# Side-chain requirements for an antibody Fv directed at Q10081

The site considered here, on the protein with UniProt accession Q10081, poses a problem of mixed chemistry. Nonpolar side chains such as Val79, Val81 and Leu123 share the surface with basic residues (Arg86, Lys87, Arg125) and acidic ones (Glu33, Glu118). A binder has to cover the nonpolar area while compensating for the water it strips from the charged groups.

Target sequence: MSNLEFVYKYFNSLDVKELYDIYLLRTNVFVVEQKCAYPEVDEIDLKCGHLMLRNANGKLVAYARLIPEQQQTVRIGRVVVDPDERKNGYGRKLMLQALETSKQEFSSSKTFVLSSQEYAQPLYRSVGFKKCSDAYLEDGIPHVEMRLEL

Starting Fv: VH: QVQLVQSGAEVKKPGSSVKVSCKASGYTFTSYWMHWVRQAPGQGLEWIGQIDPSESSTDYNQKFKGRATITADKSTSTAYMELSSLRSEDTAVYYCAREGYEFHDTPFDYWGQGTLVTVSS VL: QIQLTQSPSSLSASVGDRVTITCSASQYITYMYWYQQKPGKAPKAWIYGASELESGVPSRFSGSGSGTDYTLTISSLQPEDFATYYCQQYDSYPLTFGGGTKVEIK

Predicted starting complex, target first:
Amino acid sequence: MSNLEFVYKYFNSLDVKELYDIYLLRTNVFVVEQKCAYPEVDEIDLKCGHLMLRNANGKLVAYARLIPEQQQTVRIGRVVVDPDERKNGYGRKLMLQALETSKQEFSSSKTFVLSSQEYAQPLYRSVGFKKCSDAYLEDGIPHVEMRLEL
Amino acid sequence: QVQLVQSGAEVKKPGSSVKVSCKASGYTFTSYWMHWVRQAPGQGLEWIGQIDPSESSTDYNQKFKGRATITADKSTSTAYMELSSLRSEDTAVYYCAREGYEFHDTPFDYWGQGTLVTVSS
Amino acid sequence: QIQLTQSPSSLSASVGDRVTITCSASQYITYMYWYQQKPGKAPKAWIYGASELESGVPSRFSGSGSGTDYTLTISSLQPEDFATYYCQQYDSYPLTFGGGTKVEIK
């Protein structure tokens, strides 16, 4: 049984090692593994919360960013699990914690949204998200908007 | 343990319909989507469609839209696929398959044993 | 819809041989999935996330590739590996499979 720790910080509270770990994980999956030649680091990172899941050894095993939007909405993005840590249920644990942390940090939030590739929909459906758009292209890759209402 | 048990083989005439069942056990039926995939003799795999058993919402491969009907019965944990206006090229083994939801899972993690449907005059 | 073209459609090999199966997509996809199917049996999940092995899959199997070109490799073929292998995409509906590659004993 692993001892898991969630750490949530706004950008300006991240230390240098935390930022390094986040970008290493995100780039290794979204850029290197997925071969997506898209600017992975963007200005949204400067204005959002960063949710980290660490195992007992301190390894960053999963990550998501929480972006407050208008109309009592939080966008969850950059959802990722370390490739060597897949099949441990961390994706679902991360999403459940993302919802709980969003309620705590953005107390007026009632709506949660994300943009999902089709293959990732099953995970988001498992925590209560529902598809709410037709497929659209984001950097040439099909995505769907998904939403969860409280 | 997860099991998907399908109904037995069928022999059908052209123009008729067939309804294949898939009884699920070993998991919460309404928590997972169910898919139907067929395989003609000596051929590859072809996706027919899917159902969310909790809401009975469906989606179909356009090739089968209008002929295929996928349903689910929560009380018996059973999914069904009905194919109408059968032709000889519909001769195939029909599989049900459960969609896994763990992040990055292979999409169809458990499969039924298959149901042979033979369409001949 | 996304077409997946597997090559070769069949091959004959001896125990101990290195075997490579390819799957080419008609457009870029994020992840390729692989299934193994033995005669008279349903397919089994084999490789996910482009390169990750499902539980119980021997380490002699590997997956690689990105974008449109993917491979499944068996480093030292064993008797139990004689089967048909299918690739699959889940980037766009309808979900599609490759035509399969049958691996036979020489």

Binder residues carry the prefix VH or VL, target residues carry none, and numbering is sequential along each chain. Each mutant is compared with the parent, the best design up to that point. All structures and all effects of mutation come from computational prediction, and none has been measured.

(1) VH Asp105Val + VL Tyr90Gln is predicted to impair binding severely. In the parent, VH Asp105 forms a salt bridge with Lys87, while VL Tyr90 lies against Glu118 and Tyr119 and shares a main-chain hydrogen bond with the latter. Valine cannot pair with a charge, and glutamine lacks the broad face of a ring. Either loss could matter, but the mutant cannot be placed reliably on the target, so its contacts are unknown.

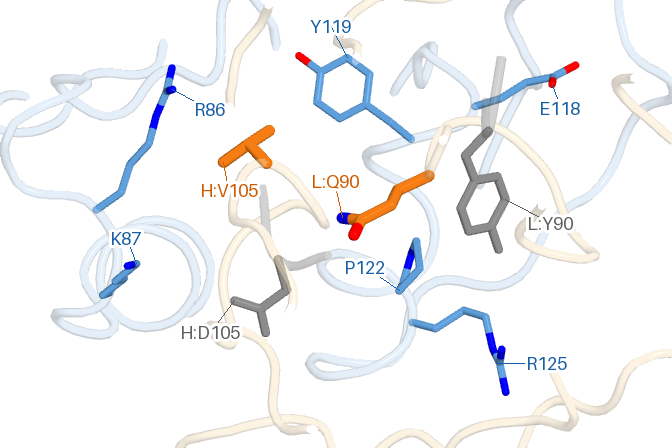
VH Asp105Val + VL Tyr90Gln near Lys87, Glu118 and Tyr119, with old side chains in gray, new ones in orange and target residues in blue. Only one of the repeated predictions is pictured each time, with dashes for its possible hydrogen bonds; the discussion ignores those that don't recur across predictions.

(2) VL Tyr28Met + VL Tyr90Gln is also expected to hurt badly, and again no dependable model of the complex results. VL Tyr28 has no consistent partner in the parent, so suspicion falls on the loss of the VL Tyr90 ring, although neither mutation is tested alone.

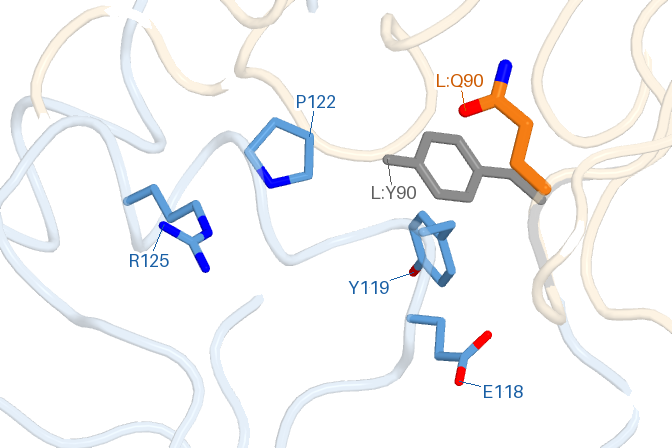
VL Tyr90Gln with Glu118, Tyr119, Pro122 and Arg125.

(3) VH His104Lys is predicted to diminish binding greatly. The histidine, in CDR-H3, rests on Arg86 and hydrogen-bonds to it. Lysine reaches Glu33 for a salt bridge but brings a positive charge close to Arg86. The repulsion may unsettle the loop, since VH Phe103 loses Val79 and Val81, and VH Asp105 loses its salt bridge with Lys87.

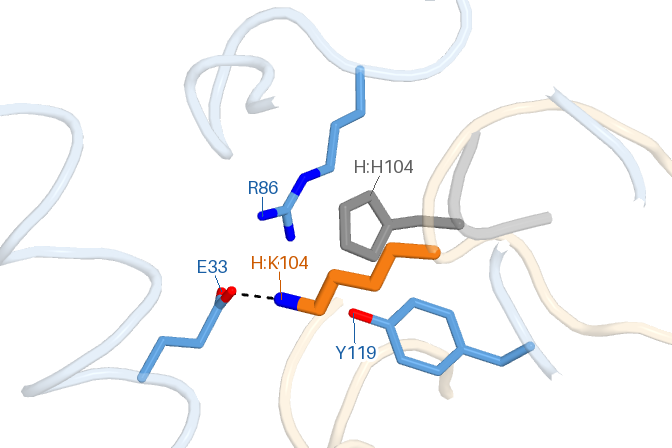
VH His104Lys with Glu33, Arg86 and Tyr119.

(4) VH Phe103Trp + VL Tyr90Gln is predicted to be very harmful. In the parent, VH Phe103 sits among Val79, Val81, Ala120 and Leu123, where an indole might be too bulky, but there is no trustworthy structure of the mutant to confirm this. All three mutants containing VL Tyr90Gln fare similarly, so the tryptophan cannot be judged separately.

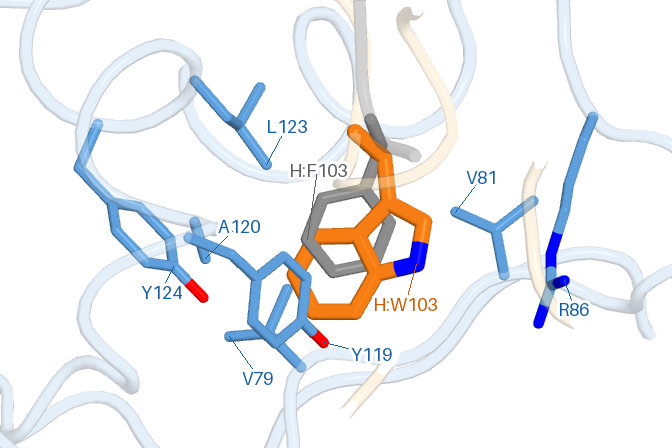
VH Phe103Trp among Val79, Val81, Ala120 and Leu123.

(5) VL Asp91Thr is predicted to improve binding and is carried forward. The aspartate, in CDR-L3, only grazes Gln117, Glu118, Ile141 and Pro142, whereas threonine settles against Pro142. A small neutral side chain plausibly suits the proline ring and also removes a negative charge near Glu118. Elsewhere, VH Ser54 gains a hydrogen bond to Arg125.

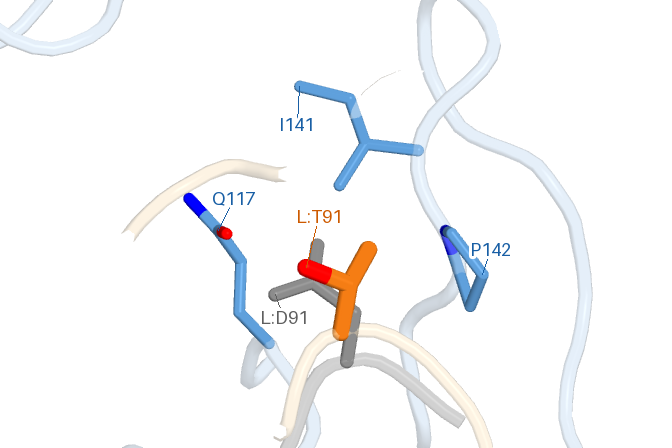
VL Asp91Thr with Gln117, Ile141 and Pro142.

(6) VH Ser54Trp leaves predicted binding about the same, and the parent is retained. This CDR-H2 position exchanges its hydrogen bond to Arg125 for packing against the same residue. One salt bridge is gained elsewhere and another lost, so the changes may simply cancel.

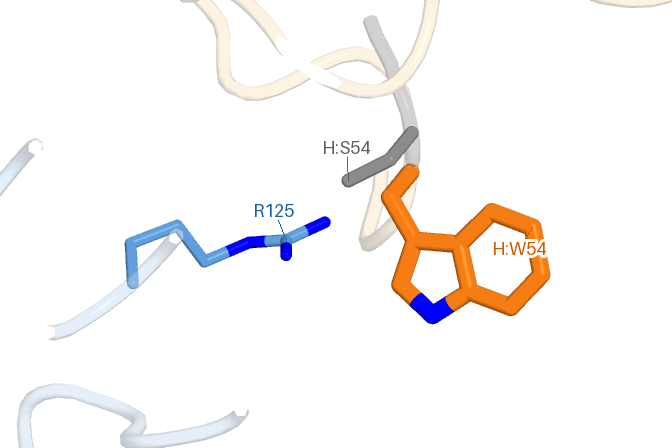
VH Ser54Trp beside Arg125.

(7) VH His104Phe is expected to hurt. Phenylalanine stays against Arg86 and adds contact with Tyr119, but it cannot make the histidine's hydrogen bond. Extra nonpolar contact apparently does not repay the loss of a polar group here.

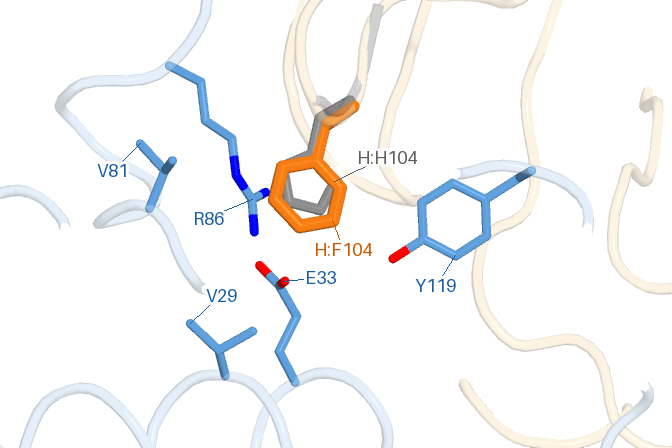
VH His104Phe with Val81, Arg86 and Tyr119.

(8) VL Ser92Arg is predicted to be harmless, but offers no clear gain and is not kept. The CDR-L3 serine lies at the margin of Glu118 and Pro142. Arginine leans on Pro142 without forming a salt bridge to Glu118, which may explain why the added charge achieves little.

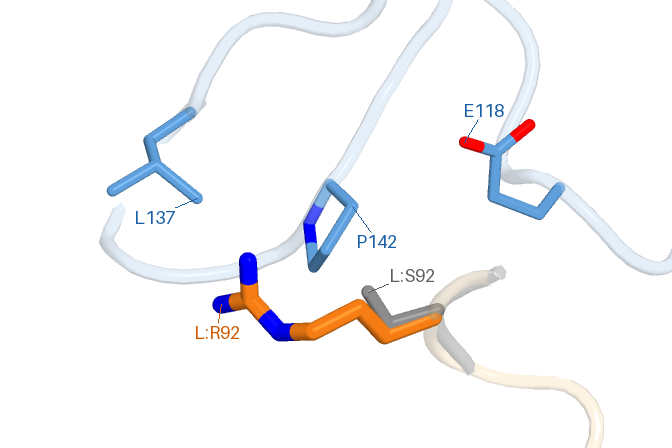
VL Ser92Arg with Glu118, Leu137 and Pro142.

(9) VH His104Tyr is predicted to boost binding, and this mutant becomes the parent. Tyrosine gives up the hydrogen bond to Arg86 but still lies against that residue, and it both touches Val81 and hydrogen-bonds to its backbone. Because phenylalanine differs only by the hydroxyl, that group is the likely source of the advantage. The position seems to prefer a ring that can also make a hydrogen bond.

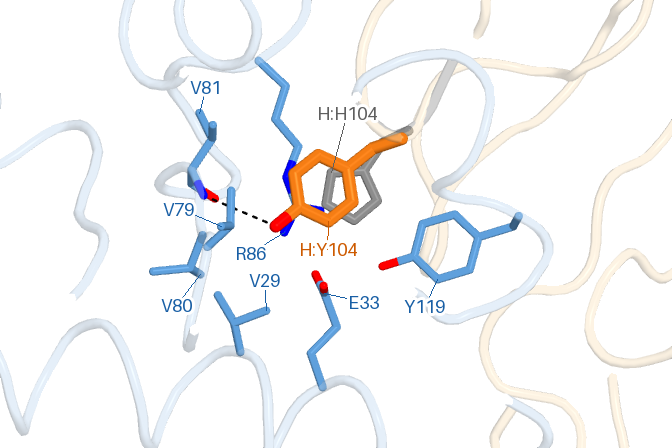
VH His104Tyr with Val79, Val80, Val81, Arg86 and Tyr119.

(10) VH Gln50Asp is expected to make little difference and is not adopted. Neither glutamine nor aspartate at this CDR-H2 position maintains contact with the target. Other contacts shift, including a gained salt bridge from VH Glu99 to Arg125, without net benefit.

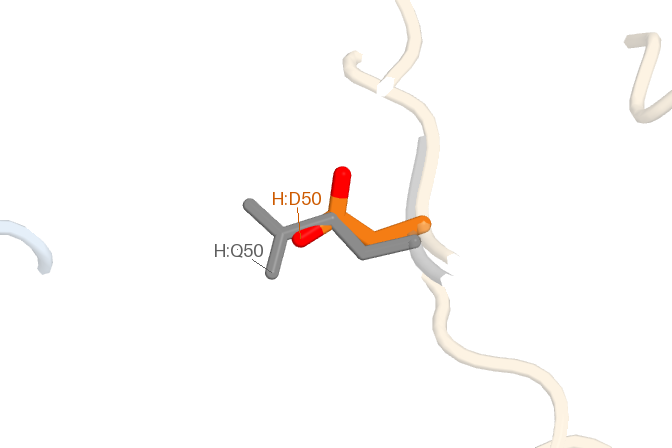
VH Gln50Asp, with no target residue near enough to be drawn.

(11) VH Trp33Asn is predicted to be roughly neutral, so the parent stands. The CDR-H1 tryptophan covers Gln121, Pro122 and Arg125, of which asparagine retains only Arg125. New polar contacts from VH Asp52 and VH Ser54 to Lys130 may offset the smaller footprint.

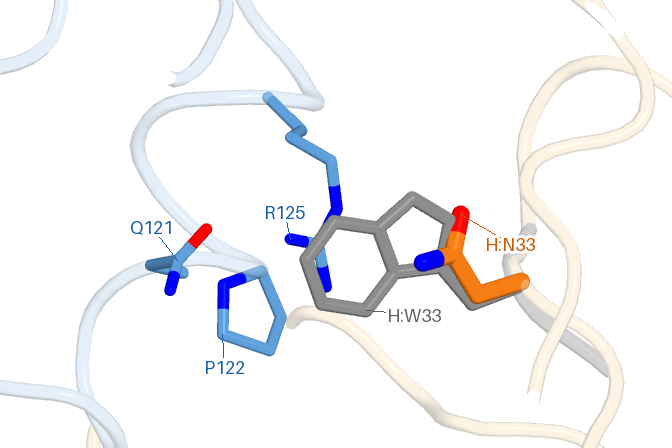
VH Trp33Asn with Gln121, Pro122 and Arg125.

(12) VH Gln50Glu is predicted to be helpful and joins the parent. Where glutamine has no lasting contact, glutamate forms a salt bridge with Arg125. Glutamine has the length without the charge, and aspartate the charge without the length, so both properties appear necessary. VH Glu99 also pairs with Arg125, but it does so in the aspartate mutant too and is unlikely to explain the gain alone.

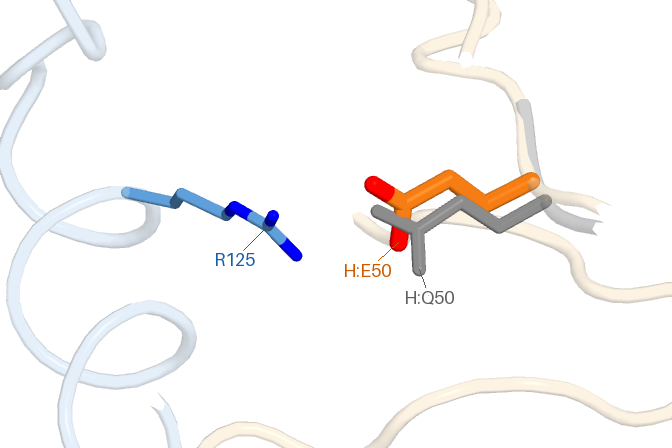
VH Gln50Glu beside Arg125.

(13) VL Tyr33Gly is predicted to impair binding. This CDR-L1 tyrosine only brushes Tyr119 and glycine makes no stable contact, so direct interactions explain little. However, VL Tyr28, which in this parent lies against Gln34 and hydrogen-bonds to its backbone, loses both interactions. The ring of VL Tyr33 may therefore support a loop shape that flexible glycine cannot hold.

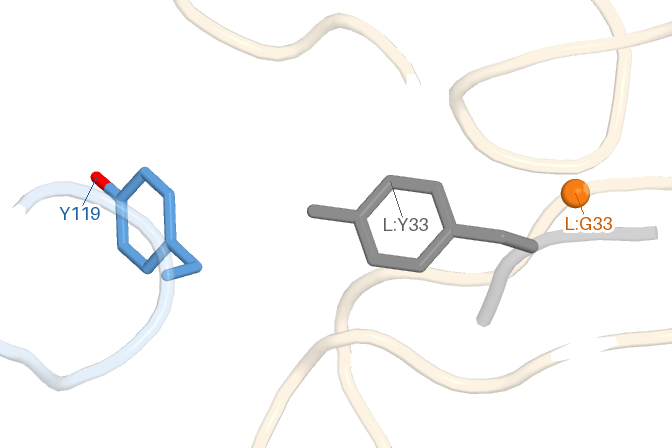
VL Tyr33Gly beside Tyr119.

(14) VH Tyr104Asp is predicted to diminish binding. Aspartate still touches Arg86 but forms no salt bridge with it, and the contacts with Val81 and Tyr119 disappear, including the backbone hydrogen bond. VH Glu102 also loses its hydrogen bonds to the main chain of Lys87 and Gly89. A complementary charge seems a poor substitute for the reach and surface of tyrosine.

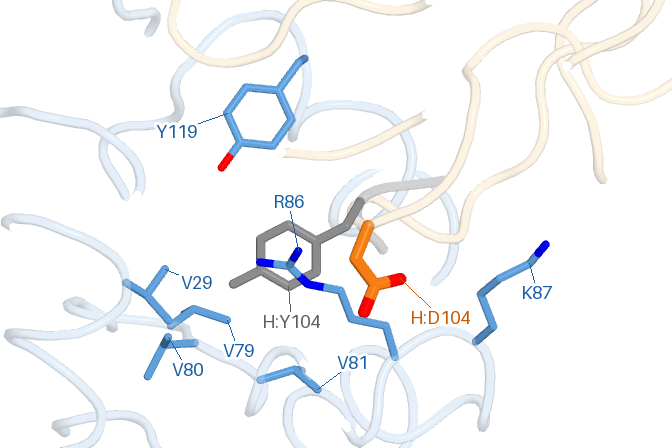
VH Tyr104Asp with Val81, Arg86, Lys87 and Tyr119.

The best design overall carries VL Asp91Thr + VH His104Tyr + VH Gln50Glu. It is predicted to bind far better than the starting Fv, and its interface is modelled with confidence.

Final Fv: VH: QVQLVQSGAEVKKPGSSVKVSCKASGYTFTSYWMHWVRQAPGQGLEWIGEIDPSESSTDYNQKFKGRATITADKSTSTAYMELSSLRSEDTAVYYCAREGYEFYDTPFDYWGQGTLVTVSS VL: QIQLTQSPSSLSASVGDRVTITCSASQYITYMYWYQQKPGKAPKAWIYGASELESGVPSRFSGSGSGTDYTLTISSLQPEDFATYYCQQYTSYPLTFGGGTKVEIK

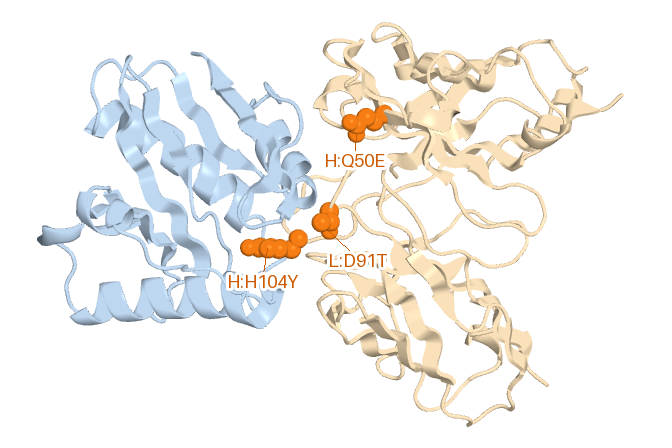
The whole final complex, with the target in pale blue, the binder in pale orange and the side chains that differ from the start as orange spheres.

Taken together, the predictions favor a binder that covers this site with aromatic rings and meets its basic residues with well-placed carboxylates. In the final model, VH Phe103 occupies the nonpolar patch around Val79 and Leu123, while VL Tyr31 and VL Tyr90 lie against Tyr119. VH position 104 does best with tyrosine, which both packs and hydrogen-bonds at Val81, and VL position 91 does better with neutral threonine than with aspartate. Among the acids, VH Glu50 and VH Glu99 pair with Arg125, VH Asp105 and VL Glu54 with Lys87, and VH Glu55 with Lys130. At VH position 50, the benefit appears to need the full length of glutamate.

The substitutions tried at VH positions 33 and 54 and VL position 92 are tolerated without advantage. The predictions disfavor lysine, aspartate or a purely nonpolar ring at VH position 104, as well as glycine in place of VL Tyr33. They also argue for keeping VL Tyr90, although that evidence comes only from double mutants.